The target is a type II toxin-antitoxin system RelE/ParE family toxin from Actinomycetota.

Target sequence: MIIDAPAEFWDWVDRLEVEAMNGSRRAGEKLDLVQALLEELEDLKRAPTKEDETATLKWVRQSRRNLLWRVAHPYREGVAVRLICWFPPRDDETVVVALFAGDKAPIGDVFYDSVGHRADPLIEQWKREVQRSRTNE

Starting minibinder sequence: MKTKILRIRVYRKKGRRRVRLNIFPKNIPRDEYIAIQRRIKERLKEKGVEEAFEEIERLVEEFRASGIEVILEKVEAD

Folding the sequences together gives this model.
């Protein structure tokens, strides 16, 4: 599938990249993991339904307004990066929207309690950005 | 205004038949970035690792000719 994202997500990736170039091992590891999670999304053939969960791709039960998904990497000691994404319920089903990522390891499943509150505004911003593009400037 | 920048990281991972790509836009309009992704995916379709690296070089030249600053990084991933 094609990766789309709000500008805030790309800005965050850019900051991680700068930190890694400046010698942060933690930022470098997070960047590598986020890249791997984005690759998993790119490899998808179509938007999943709730029946299409895998070991790494699961929907977020705590979210009420939008159907959100999280992408996980295989187990690694001390780090658990999760990428939160959304599949627009639109006609071509070729686009997945990356919203944000975070490390679940410090707080465990409490991480998911805030996902809806973080993701819902980013989805609305993405919709506005798409609408602007479609008006041909 | 600001220069369009496209960062392309190409990964050769052990045990993979195809290259992996991460593409990071900066100052590129949304529709243009989506079209770039589709174009790359189509050009690399069904290509092995060696052919994909050669095709990526050609794509980079095309993007640069259109006024995009391209930063290409080839990474051997394990």
């Amino acid at each position: 599938m094609i990766i789309d994202a709000p500008a805030e997500f790309w800005d965050w990736v850019d900051r991680l990249e700068v930190e890694a170039m400046n010698g942060s091992r933690r930022a470098g590891e997070k960047l590598d993991l986020v890249q791997a999670l984005l690759e998993e999304l790119e490899d998808l053939k179509r938007a999943p339904t709730k029946e299409d969960e895998t070991a790494t791709l699961k929907w977020v039960r705590q979210s009420r307004r939008n159907l959100l998904w999280r992408v996980a990497h295989p187990y690694r000691e001390g780090v658990a990066v999760r990428l939160i994404c959304w599949f627009p319920p639109r006609d071509d089903e070729t686009v997945v929207v990356a919203l944000f990522a975070g490390d679940k390891a410090p707080i465990g499943d409490v991480f998911y309690d805030s996902v809806g509150h973080r993701a819902d505004p980013l989805i609305e911003q993405w919709k506005r950005e798409v609408q602007r593009s479609r008006t041909n400037e | 205004m600001k220069t369009k920048i496209l960062r392309i990281r190409v990964y050769r991972k052990k045990g993979r038949r195809r290259v992996r790509l991460n593409i990071f836009p900066k100052n590129i309009p949304r529709d243009e970035y989506i079209a770039i992704q589709r174009r790359i995916k189509e050009r690399l379709k069904e290509k092995g690792v060696e052919e994909a690296f050669e095709e990526i070089e050609r794509l980079v030249e095309e993007f640069r000719a259109s006024g995009i600053e391209v930063i290409l990084e080839k990474v051997e991933a394990d």

All structures and outcomes here are computed predictions, and none has been tested experimentally.

## Mutant 1

With R7V, Y11F, R30A and R38K in the binder, predicted affinity is lower. Neither this mutant nor the starting design has a reliable placement on the target, so contacts cannot explain the difference. The starting design remains the parent sequence.

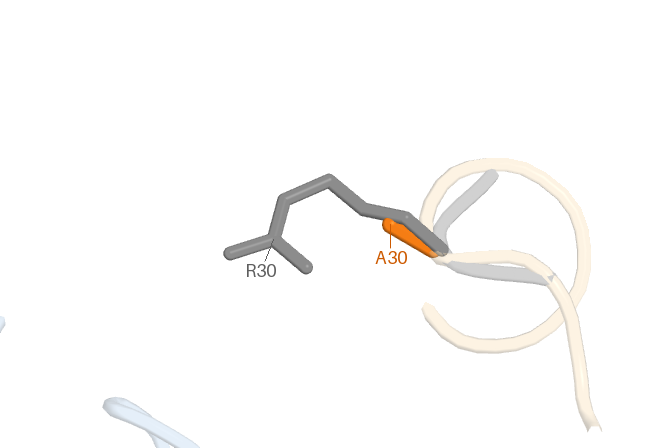
R30A, with no target residue near enough to draw; close-ups show the old side chain in gray, the new one in orange and target residues in blue. Only one of the repeated predictions is pictured each time, with dashes for its possible hydrogen bonds; the text goes by what most predictions agree on, which may be fewer bonds.

## Mutant 2

F24Y adds a hydroxyl on the binder's second strand, and the modelled interaction gets stronger. The binder now adopts a defined position, with the tyrosine lying against the target's helical W10 and D14. Without a trustworthy earlier pose, the hydroxyl's role is hard to assign. Y24 is carried forward.

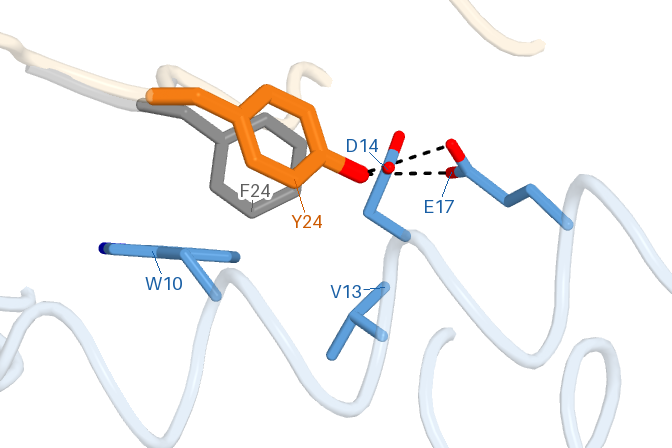
F24Y beside target W10, V13, D14 and E17.

## Mutant 3

R30H, in the binder's first helix, is predicted to bind much more tightly. The arginine forms salt bridges with target D4 and E129 and leans on W126. Histidine instead hydrogen-bonds to the same acids and nestles against them and V130, suggesting that a compact polar ring fits better than a long cation. Binder K13 also gains a hydrogen bond to target Q35. H30 joins the parent sequence.

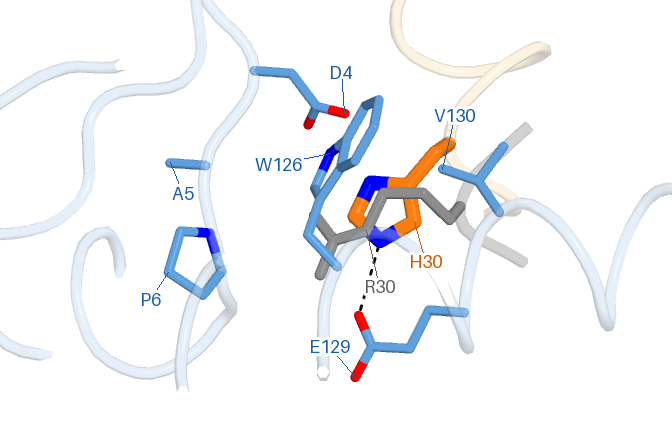
R30H among target D4, W126, E129 and V130.

## Mutant 4

R9H, on the binder's first strand, lowers predicted affinity. Arginine pairs with target D14 and E17 and reaches M21, whereas histidine only grazes E17 and Q35. In this background, the shorter, largely neutral side chain seems to offer little in exchange for the salt bridges.

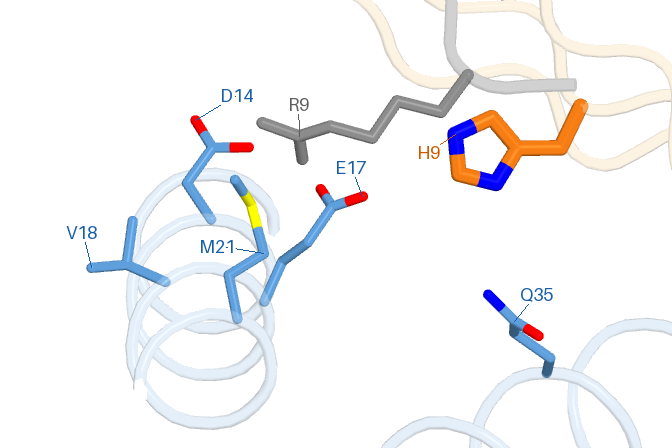
R9H near target D14, E17, M21 and Q35.

## Mutant 5

Combining R20K, P29L, I34W and R38D makes the modelled interaction much weaker, with no dependable pose. In the parent sequence, binder I34 sits against target I2, D4 and V95, while binder R38 contacts target I2, D92 and T94. Tryptophan could crowd that patch and aspartate could repel D92, but no single change can be blamed.

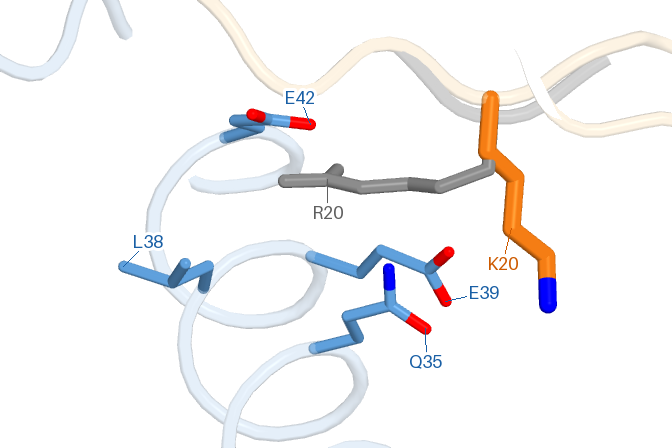
R20K overlaid on the parent pose, with target Q35, L38, E39 and E42.

## Mutant 6

With R20F on the second strand, the binder is predicted to bind far more weakly. The ring lies along target Q35, E39 and E42 but cannot keep arginine's salt bridge to E42. Binder R9 also loses its pairing with target D14, and binder Y11 its hold on target E17, so the cost may extend across the sheet.

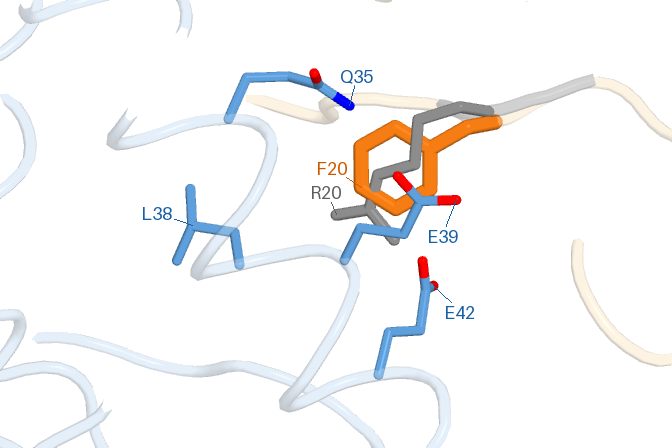
R20F alongside target Q35, L38, E39 and E42.

## Mutant 7

Predicted affinity is lower for G48D, in a binder loop. Neither residue makes steady contact with the target, so there is no direct explanation. Losing glycine's flexibility or adding negative charge near an acidic partner might matter.

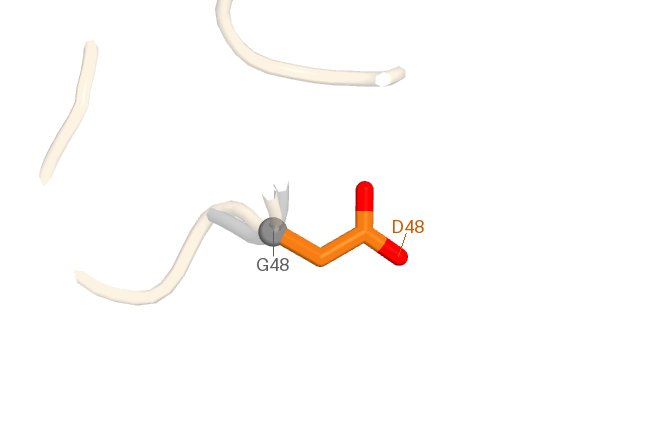
G48D, with no target residue close enough to show.

## Mutant 8

R20Y, H30R, Y33R and K41S together give much lower predicted affinity, and the binder no longer docks convincingly. Reversing the favorable change at position 30 probably contributes. However, the mutant also removes the binder's Y33 ring from target D4 and W10, and its R20 charge from target E42.

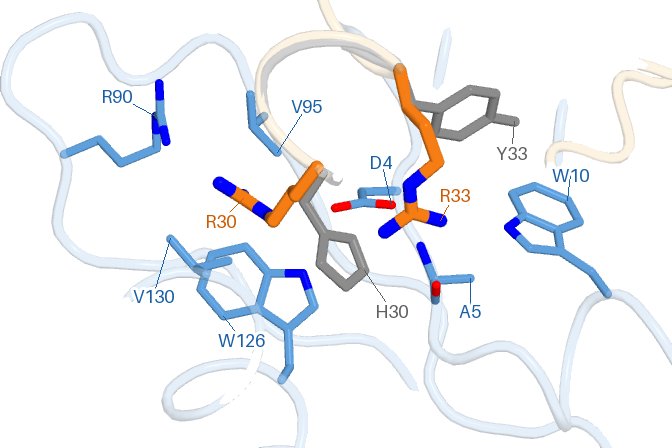
H30R and Y33R overlaid on the parent pose, near target D4, W10, W126 and V130.

## Mutant 9

The modelled interaction gets far weaker with R7E, Y11F, Y33R and V75A. Binder E7 brings like charge close to target D14 and E17, and binder F11 lacks the hydroxyl to bond with E17. Binder R33 gains salt bridges to target D4 and E129 but leaves W10, while binder A75 falls short of target M21. Any of these could contribute.

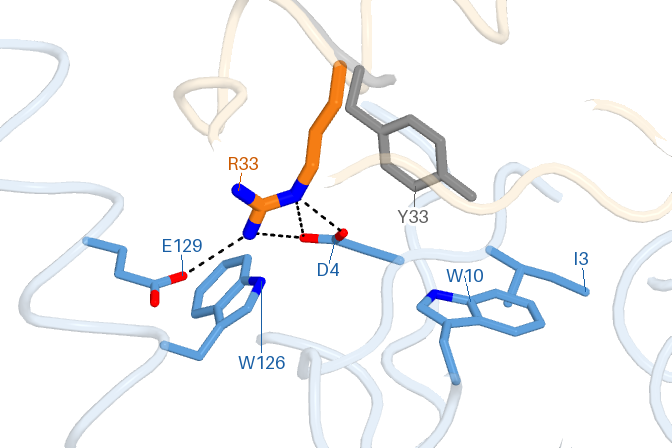
Y33R with target I3, D4, W10, W126 and E129.

## Mutant 10

K41Q, in the binder's first helix, is predicted to bind much more weakly. Local contacts do not explain this: lysine only brushes the target, whereas glutamine hydrogen-bonds to the backbone of target M1 and rests on I2. The cost may lie farther away, where binder K13 lets go of target D32 and Q35.

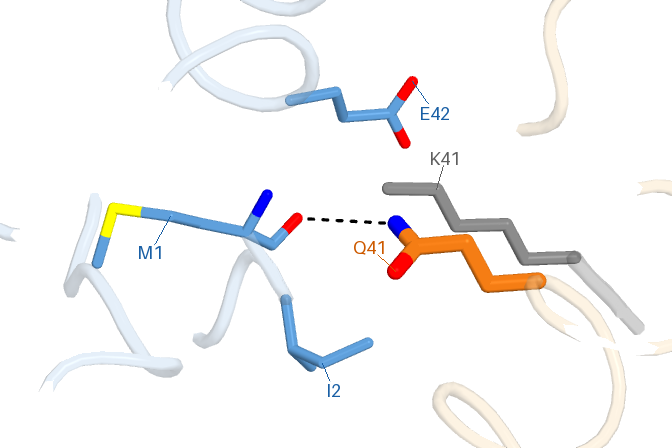
K41Q near target M1, I2 and E42.

## Mutant 11

For Q37E, in the same helix, predicted affinity is lower. Both side chains touch target I2, but only glutamine hydrogen-bonds to the backbone of target I3. The likely reason is that its amide can donate a hydrogen bond, which a carboxylate of similar shape cannot.

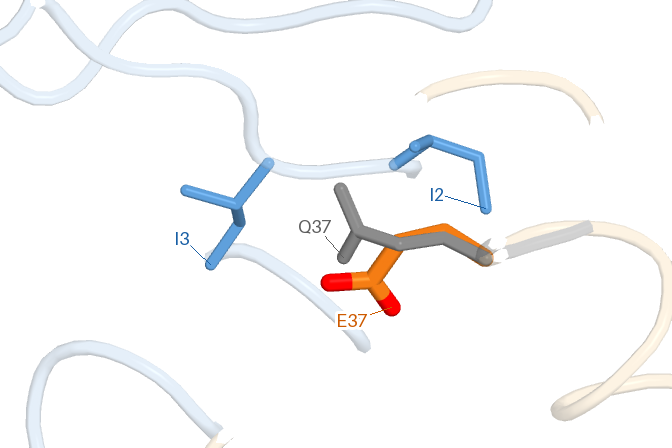
Q37E beside target I2 and I3.

## Mutant 12

F53E, in the binder's second helix, makes the modelled interaction much weaker. Neither residue consistently touches the target, so the effect appears indirect. Replacing a hydrophobic ring with a charge may disturb the fold supporting the first strand, where binder R9 and K13 lose salt bridges to target D14 and D32.

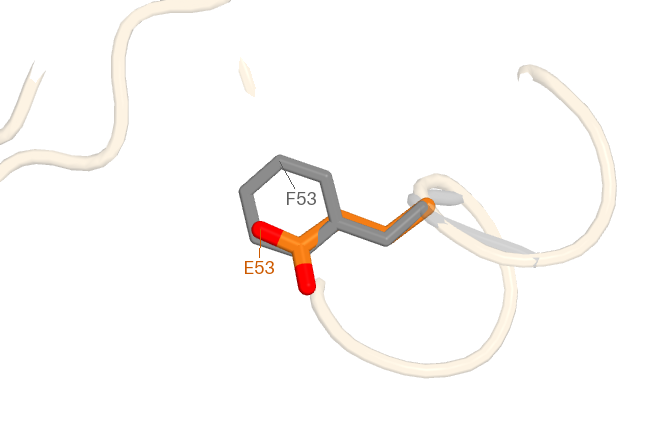
F53E, with no target residue within drawing range.

## Mutant 13

A binder carrying R20V, D31F, Q37R and V75K is predicted to bind far more weakly. Binder R37 keeps the backbone bond to target I3, but the pose moves. Position 20 loses its salt bridge to target E42, position 31 loses those to target R90 and R134, and position 75 only skims target M21. These effects cannot be separated.

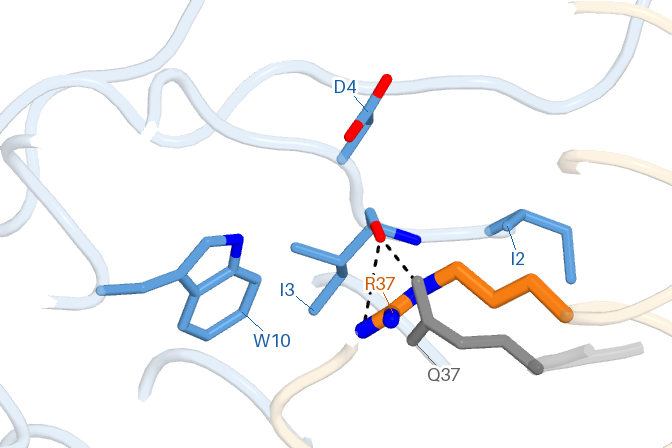
Q37R with target I2, I3, D4 and W10.

## Mutant 14

Q37M gives much lower predicted affinity. Like glutamate, methionine stays against target I2 but loses the bond to the I3 backbone. New hydrogen bonds elsewhere along the binder helix do not compensate, which supports a preference for a donor at position 37.

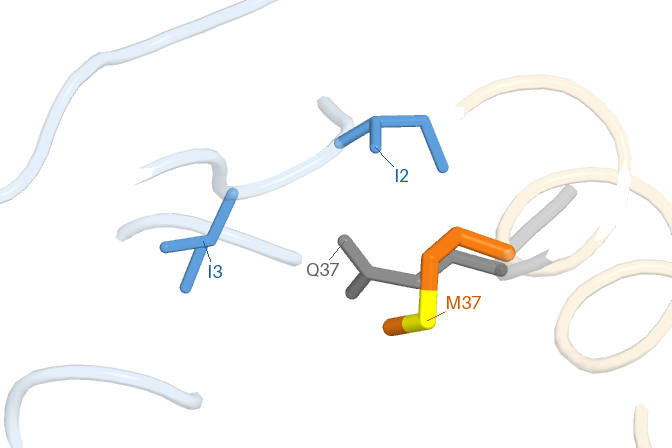
Q37M beside target I2 and I3.

## Mutant 15

With R9H, R20F, Y33F and K41Q, predicted affinity is higher. Binder H9 now hydrogen-bonds to target E17, while binder R7 takes over the salt bridge to target D14. Binder F20 gives up target E42 but covers Q35, L38 and E39, and binder R18 picks up a salt bridge to that last residue. Binder F33 keeps target W10 while leaving D4, and binder Q41 bonds to the target's M1 backbone.

R9H, R20F and K41Q are each unfavorable alone, so their effects evidently depend on context, perhaps on neighboring arginines replacing the lost charge pairs. Y33F is not tested alone and cannot take the credit. All four changes enter the parent sequence.

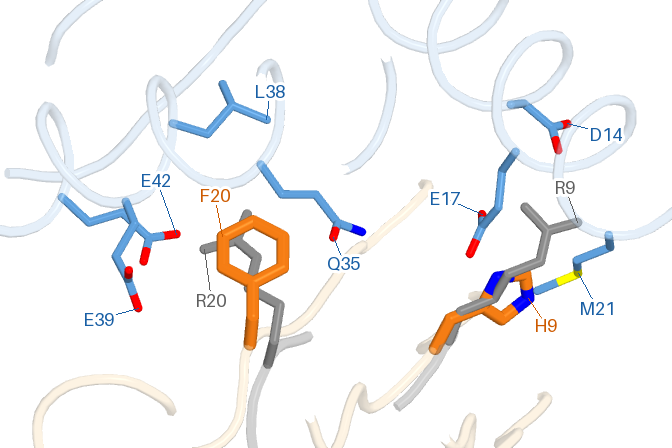
R20F and R9H with target D14, E17, Q35, L38, E39 and E42.

## Mutant 16

After H9F, the modelled interaction gets much weaker. Phenylalanine lacks the ring nitrogens that let histidine hydrogen-bond to target E17, and it makes only glancing contact there. Binder Y11 loses E17 too, suggesting that this acid needs a polar partner at position 9.

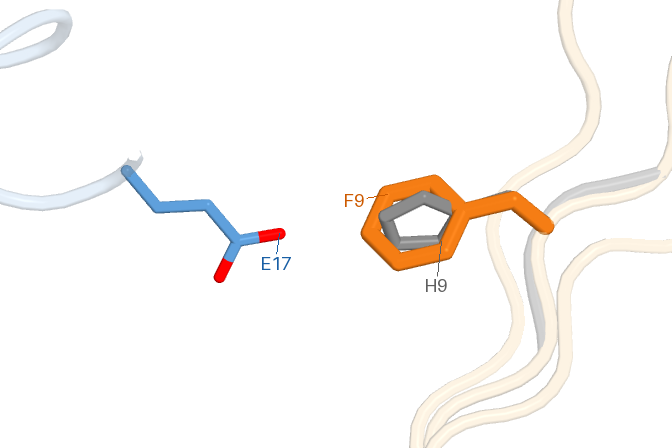
H9F next to target E17.

## Mutant 17

R18L, in the loop between the binder's first two strands, is predicted to bind far more weakly. Arginine forms salt bridges with target E39 and D43, whereas leucine finds no lasting contact and the binder moves. The charged loop probably helps hold the sheet in place.

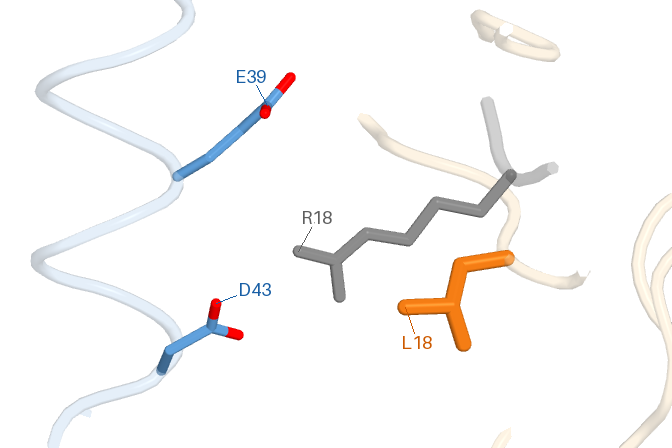
R18L near target E39 and D43.

## What the predictions favor

The best design overall is mutant 15, which carries R9H, R20F, F24Y, R30H, Y33F and K41Q. Its interface is modelled with confidence, and its predicted affinity is much higher than that of the starting design.

Final sequence: MKTKILRIHVYRKKGRRRVFLNIYPKNIPHDEFIAIQRRIQERLKEKGVEEAFEEIERLVEEFRASGIEVILEKVEAD

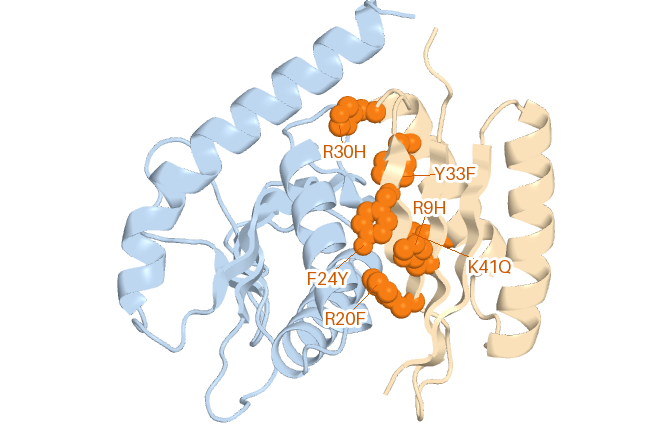
The final complex, with the target pale blue, the binder pale orange and side chains that differ from the start as orange spheres.

Along the binder's strands and their connecting loop, the predictions favor cations and hydrogen-bond donors facing the target's acidic helices. Binder R7 pairs with target D14, binder K13 with target D32, and binder R16 and R18 with the target's E39/D43 patch. Polar rings at binder positions 9, 11 and 24 converge on target E17. Aromatics at 24 and 33 cover target W10, while phenylalanine at 20 is favored only alongside its companion changes.

On the binder's first helix, they favor histidine at 30 for target D4 and E129, and glutamine at 37 for the target's I3 backbone, joined in a suitable context by glutamine at 41. Binder D31 meets target R134 and binder I34 meets target I2 and V95, though neither is tested alone.

The predictions disfavor hydrophobic replacements at binder positions 9, 18 and 37, and new acids at 37, 48 and 53, even where these do not touch the target. They also suggest that a change that is costly alone can deserve another look in combination.